Shaping an antibody against a PhoU domain-containing protein

A lone tryptophan lies near the C-terminus of the target, a PhoU domain-containing protein from a Paracoccaceae bacterium. Around it spreads a largely helical site that mixes hydrophobic and acidic side chains. The binder is an antibody Fv with a heavy chain (HC) and a light chain (LC). Every structure and outcome here is computed, and none comes from experiment.

Target sequence: MNVLTIREPIEAIHIDTNRLGHHLKRSVEQDVSDHVFHLADTMAQALGEAETNFLNNRFDRLVSTVQKIATLAEMCGFISVRTVAGDVSHAVQRNDAVAVSATVHRLLRIGEKSLYAIWDLPEQFV

Starting antibody: VH: EVKLVESGGGLVKPGGSLKLSCAASGFTFSDHPMSWVRQTPEKRLEWVVSIGLAGSTSYLDSVKGRFTVSRDNARNILYLQMTSLRSEDTAMYFCARIALPRFSLYLYMDVWGAGTSVTVSS VL: DVLMTQTPLSLPVSLGDQASISCRSSQTLLNYSGNNYLDWFLQKPGQSPKLLIYKASDRFSGVPDRFSGSGSGTDFTLKISRVEAEDLGVYYCFQSLKKISTFGGGTKLEIK

Here is the predicted structure of the unmutated complex.
């Protein structure tokens, strides 16, 4: 079963596999997977921070956290995550509380799915 | 109640084959990676294999090419096909569920079955 | 493969004592994000292993607060502040940072 295919009948997850492979090649040979896990684990922590900041109405912190998520997603090729992280920033800048809530929930959902895809990447990406 | 029940163990001669099953209930099986872990007669624990949500696998080096893990998500069953069995494969074989916590790549085995015994002896 | 060395192999205690179990890895278990990929399991007599601690120090759901994990990198400790009869059994450390996950050899906690 492919988690990305089954879990996303409504919204596709886009991962730039060439960019992810580039970061893998820059790692020390024996620990190539450690570089990927570091970037993804850092993004996972940032997603948790974004949820906390949203729930505590710390929108200044939310904007800085989603900018960090967008940077990490850009580096790893998590295209959907980068896009939605930008949507959160834009919603906060416009003072659109409904859009902030909607885009944060979408970011968290897509972020979680994208992170789990790393664990099941085809061998050609490693 | 989350439950894992292993079966299919038994006595087999060296070079033989055996297929273990792990029946899962009480949770959404397809949402969890799974593992096989074995315990030798000396009580040493060895992780044997893990299988991901999309079927990716990682094996202990000494079982690569001899053991094949698979999963049937429609029936909620994890399998371990063992071939070319050796005396050092003698162990209790446990099925374990891997938790996927939110916003973490840290995986851990949170639920274990009771195990099924495999003895490889002449 | 990462070698996991536990000491002591056997730890006799009286009920109510504090117990301390050491686990040392041949390679660092600390990743770039600051997490230690070290878990502790307890196997009581006649049972399968049960998770106690993950990420070196996080207690699994339902685990009493008398259990605490500490350490980083290559040196880890599990402490039991007041041993109860239900705590007796064999404790295993486990690393999952590398592709091949490995267990320590076990520490048997038993009554003096």

Numbering runs sequentially along each chain, and antibody residues carry the prefix HC or LC. At the start, CDR-H2 meets target W119, the tryptophan, and its neighbor D120. CDR-H3 lays hydrophobic side chains against the helices, while CDR-L1 reaches target D34, H38 and D41. Each trial is compared with the parent sequence, the best design so far.

Trial 1 makes HC L53N/LC Y32R. HC L53, in CDR-H2, hydrogen-bonds through its backbone to target D120, and LC Y32, in CDR-L1, rests against target D34 and H38. The pair is predicted to be tolerated, and the parent sequence stays. In a shifted pose, the backbone bond survives and the arginine forms a salt bridge with target D34, but LC S33 trades its hydrogen bond to target D41 for one to H38. Gains and losses may cancel.

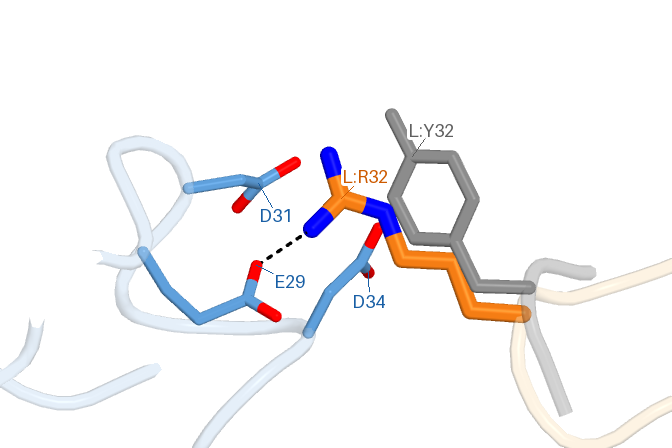
LC Y32R near target E29, D31 and D34, with the old binder laid onto the new pose, the old side chain gray, the new one orange and target residues blue. In every panel, a dashed line is a polar contact in that particular model; the discussion ignores those that don't recur across predictions.

Trial 2 tests HC S56T/F103K. HC S56, in CDR-H2, hydrogen-bonds to target D120 and the W119 backbone, while HC F103, in CDR-H3, lies against target L47, G48, L108 and E112. Predicted affinity decreases sharply. No reliable pose emerges. Lysine plausibly suits that mostly nonpolar patch poorly, although the threonine may contribute.

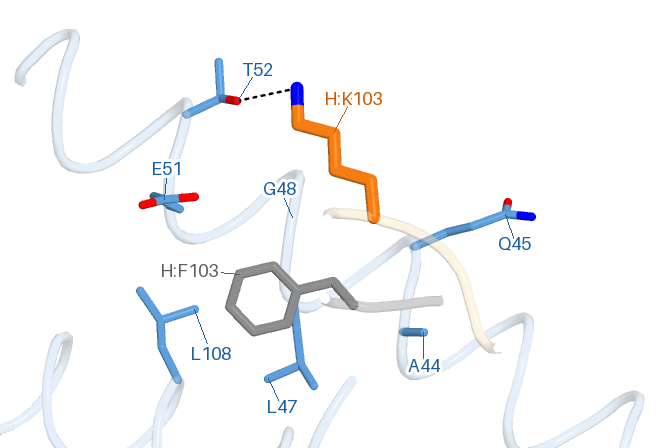
HC F103K with target L47, G48, E51 and L108.

Trial 3 changes CDR-H3 with HC L100P/S104T. HC L100 packs against target Y116 and bonds to it through the backbone, whereas HC S104 only grazes target A44. The variant is inferior by the score. It cannot be placed with confidence, so contacts offer no explanation, but proline may distort the loop.

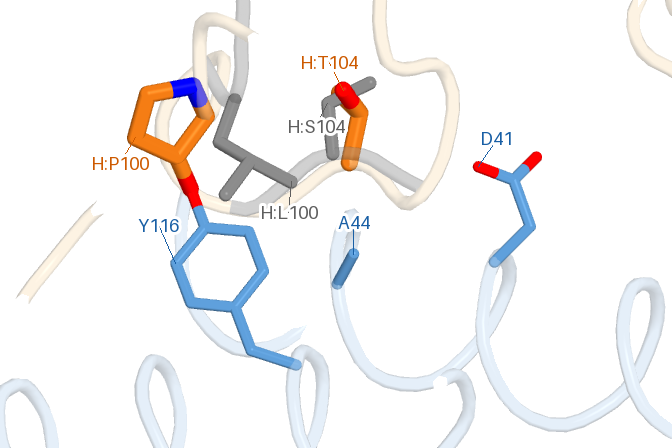
HC L100P/S104T with target D41, A44 and Y116.

Trial 4 introduces HC G52A/S56A in CDR-H2. The glycine hardly reaches target W119 and D120, while the serine hydrogen-bonds to both. Predicted affinity increases, and this becomes the parent sequence. HC A52 now packs against both residues, HC A56 rests on target D120, and the HC G55 backbone gains a bond to that aspartate. A snugger fit seems to outweigh the lost serine bonds, though neither substitution can be credited alone.

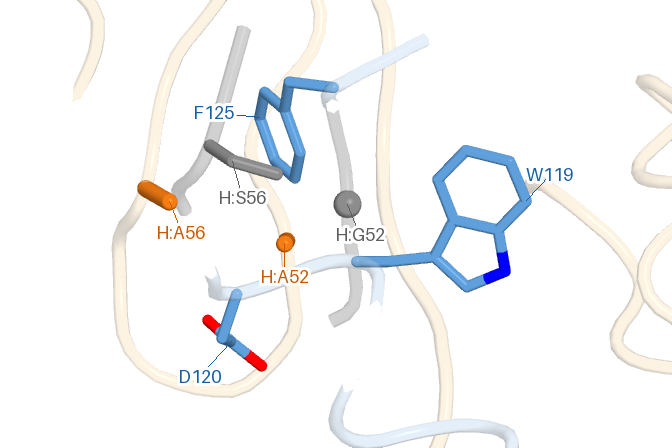
HC G52A/S56A beside target W119, D120 and F125.

Trial 5 makes HC I51F/A52L in the same loop. HC I51 has no lasting target contact, and HC A52 touches target W119 and D120. The change is predicted to be damaging. The pose moves, and the leucine keeps only target W119, to which the HC L105 backbone gains a bond. The added bulk at either position may keep the loop from seating as before.

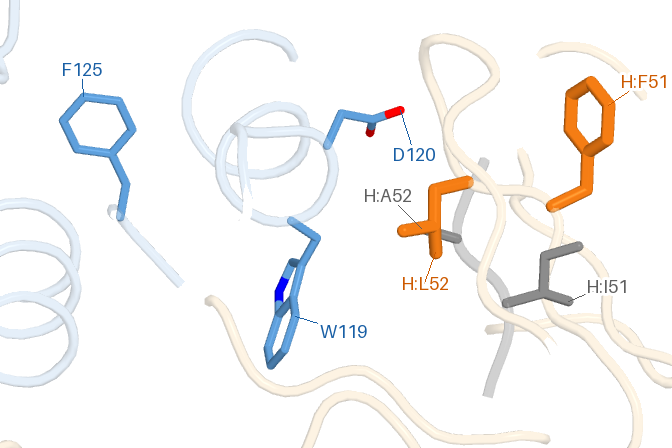
HC I51F/A52L beside target W119, D120 and F125.

Trial 6 pairs HC A52S/LC N31I. The alanine sits against target W119 and D120, and the asparagine, in CDR-L1, just brushes target D41. Predicted affinity is essentially unchanged, so the parent sequence stands. The serine hydrogen-bonds to target D120, the isoleucine packs against target H38 and D41, and the LC gains contacts with target H35 and F37. However, the backbone bonds from HC L53, A54 and G55 to target D120 disappear, perhaps offsetting those gains.

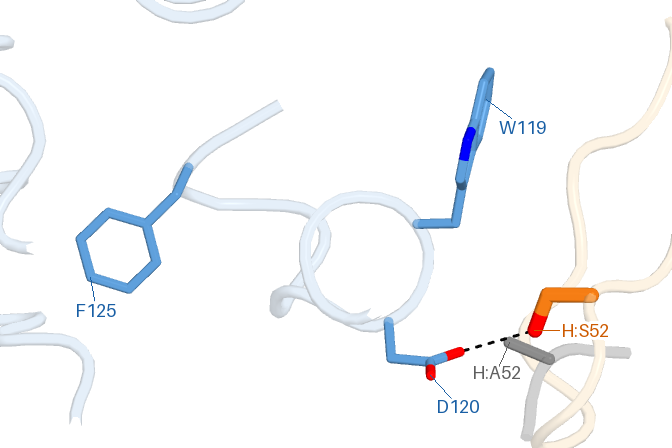
HC A52S beside target W119, D120 and F125.

Trial 7 tests HC L53N/S104Y. HC L53 makes its backbone bond to target D120, and HC S104 lightly touches target A44 and Y116. The result is far inferior by the score, with no trustworthy pose. Since HC L53N is tolerated in trial 1, suspicion falls on the tyrosine, which may be too large here.

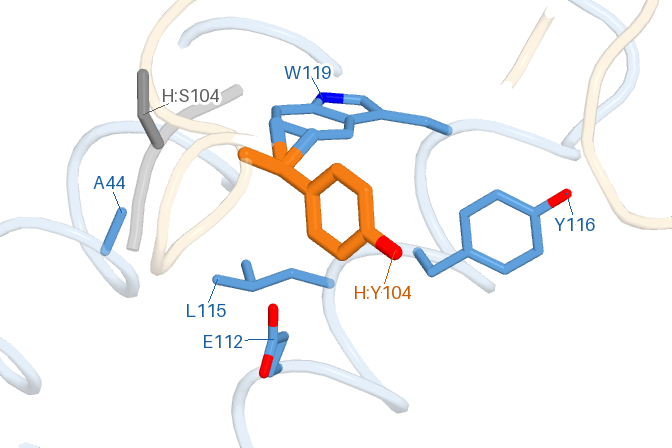
HC S104Y among target A44, E112, L115, Y116 and W119.

Trial 8 combines HC L100Y/LC N31D. The leucine holds target Y116 by packing and a backbone bond, while the asparagine skims target D41. Predicted affinity decreases. The tyrosine keeps the packing without the bond, the aspartate makes no stable contact, and LC S33 loses its bond to target D41, although HC F103 gains a backbone bond to target E112. Both the lost bonds and repulsion between the new aspartate and target D41 could matter.

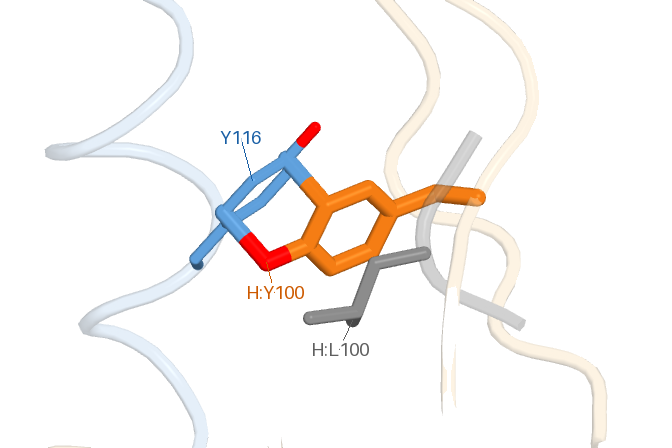
HC L100Y next to target Y116.

Trial 9 makes HC S58A/LC L30V, at CDR-H2 and CDR-L1 positions that do not consistently touch the target. The variant is about level by the score and is not kept. Neither new residue engages the target, which may explain why, and new contacts from LC Y32 to target D34 and F37 bring no clear benefit.

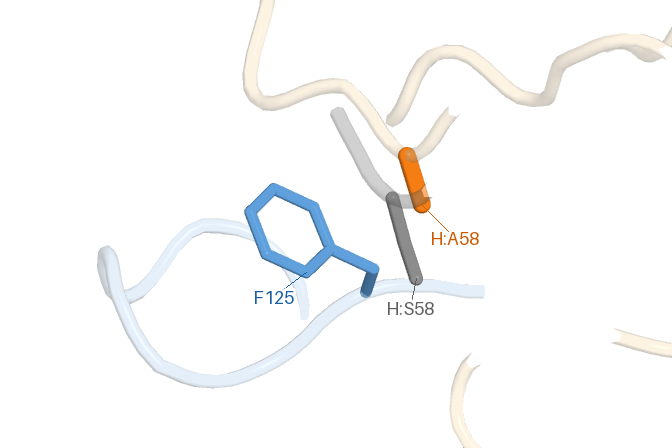
HC S58A with target F125.

Trial 10 introduces HC L100N/S104P. The leucine packs against and bonds to target Y116, and the serine grazes target A44 and Y116. The pair is predicted to be severely damaging. No dependable pose is available to show why. Losing a hydrophobic side chain or constraining the backbone with proline could each unsettle CDR-H3.

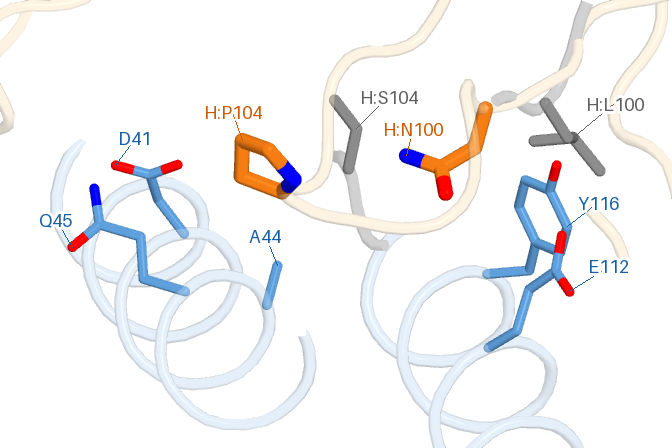
HC L100N/S104P with target D41, A44, Q45, E112 and Y116.

Trial 11 tests HC L105M/LC Y32R. HC L105, in CDR-H3, sits among target F37, A40, D41 and L115, and LC Y32 leans on target D34, H35 and H38. The combination is predicted to be advantageous and becomes the parent sequence. Methionine keeps the leucine's contacts and extends to target I118 and W119, probably because it is longer and more flexible. The arginine forms a salt bridge with target E29, hydrogen-bonds to H35 and packs against D34 and H38. Either substitution may contribute, though the pair containing LC Y32R in trial 1 brings no gain.

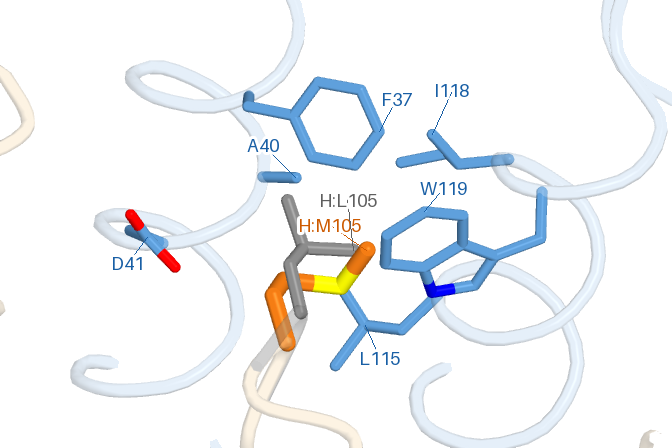
HC L105M among target F37, A40, D41, L115, I118 and W119.

Trial 12 makes HC L53N/M105V. HC L53 now touches target Y116 besides bonding to D120, and HC M105 spans the surface from target F37 to W119. The variant is inferior by the score. Asparagine keeps only the backbone bond, and valine reaches only target A40 and D41. Valine is likely too short, although the lost leucine packing may also count.

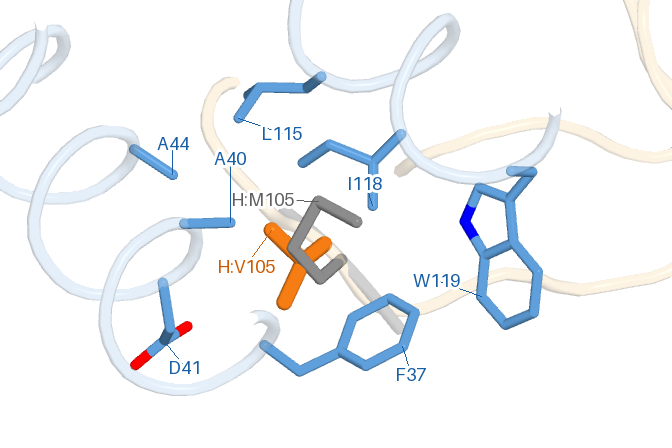
HC M105V among target F37, A40, D41, L115, I118 and W119.

Trial 13 combines HC G55I/L107F. The glycine, in CDR-H2, bonds through its backbone to target D120, and the leucine, in CDR-H3, rests on target W119. Predicted affinity decreases steeply. Both contacts persist, and the isoleucine adds packing against target D120 and the phenylalanine against target Y116. Yet HC A54 and A56 stop packing against target D120, and HC A56 loses a backbone bond to it. Crowding may disturb CDR-H2, but the contacts do not fully explain so large a drop.

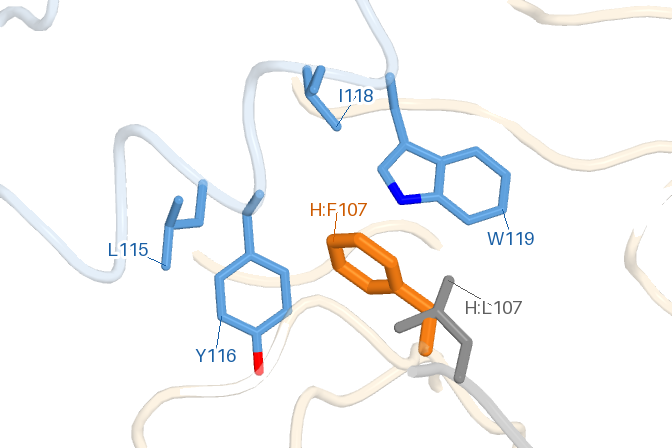
HC L107F near target L115, Y116, I118 and W119.

Trial 14 pairs HC L53N/LC N35K. HC L53 contacts target Y116 and D120, while LC N35, in CDR-L1, has no persistent contact in this parent sequence. The change is predicted to be strongly damaging. The lysine forms a salt bridge with target D41, but the asparagine gives up target Y116, HC M105 loses target W119 and HC R102 loses target E112. HC D31 pairs with target K113 while approaching the like-charged target E8. The new salt bridges apparently cannot pay for these disturbances.

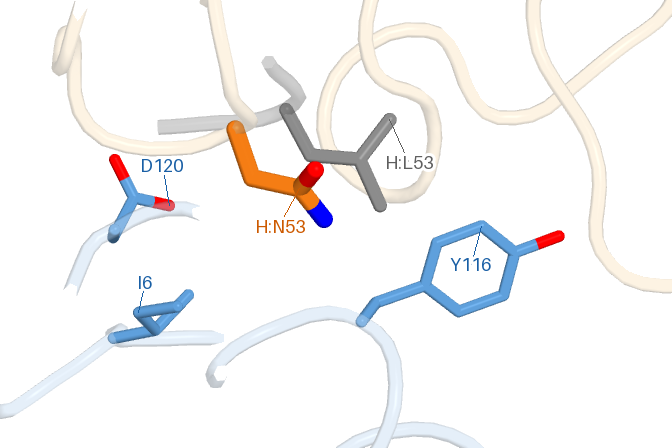
HC L53N with target I6, Y116 and D120.

The best design comes from trial 11 and carries HC G52A/S56A/L105M with LC Y32R. It is far superior to the start by the score, and its interface is predicted with moderate confidence.

Final antibody: VH: EVKLVESGGGLVKPGGSLKLSCAASGFTFSDHPMSWVRQTPEKRLEWVVSIALAGATSYLDSVKGRFTVSRDNARNILYLQMTSLRSEDTAMYFCARIALPRFSMYLYMDVWGAGTSVTVSS VL: DVLMTQTPLSLPVSLGDQASISCRSSQTLLNRSGNNYLDWFLQKPGQSPKLLIYKASDRFSGVPDRFSGSGSGTDFTLKISRVEAEDLGVYYCFQSLKKISTFGGGTKLEIK

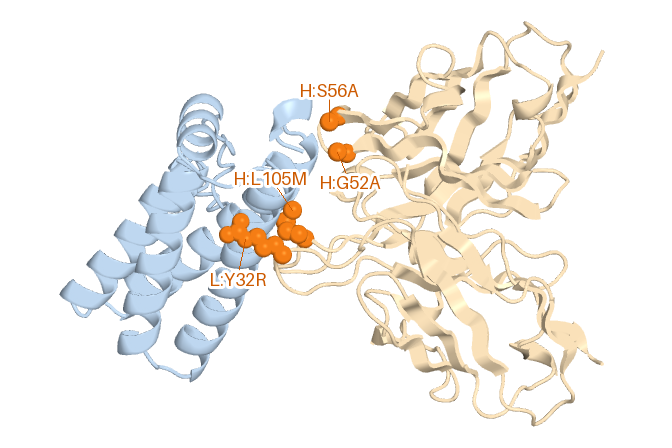
The whole final complex, with the target pale blue, the binder pale orange and the side chains that differ from the start as orange spheres.

The predictions favor a hydrophobic CDR-H3 flanked by polar contacts. HC F103 covers the patch around target L47 and L108, HC L100 holds target Y116, and HC L107 meets target W119. A long, flexible, nonpolar residue at HC 105 reaches from target F37 to W119. In CDR-H2, small residues at HC 52, 55 and 56 appear to let the backbone gather around target D120. Positive side chains meet other target acids, HC R102 with E51, LC R32 with E29 and LC K99 with E123, while neutral LC N31 and S33 hydrogen-bond to target D41.

The predictions disfavor bulk at HC 52 or 55, lysine at HC 103, a short side chain at HC 105, and the tested replacements of HC L100 and S104. Because substitutions come in pairs, each of these warnings is an inference. A new salt bridge or packing contact is no guarantee of a predicted gain, so weigh it against what the rest of the interface loses.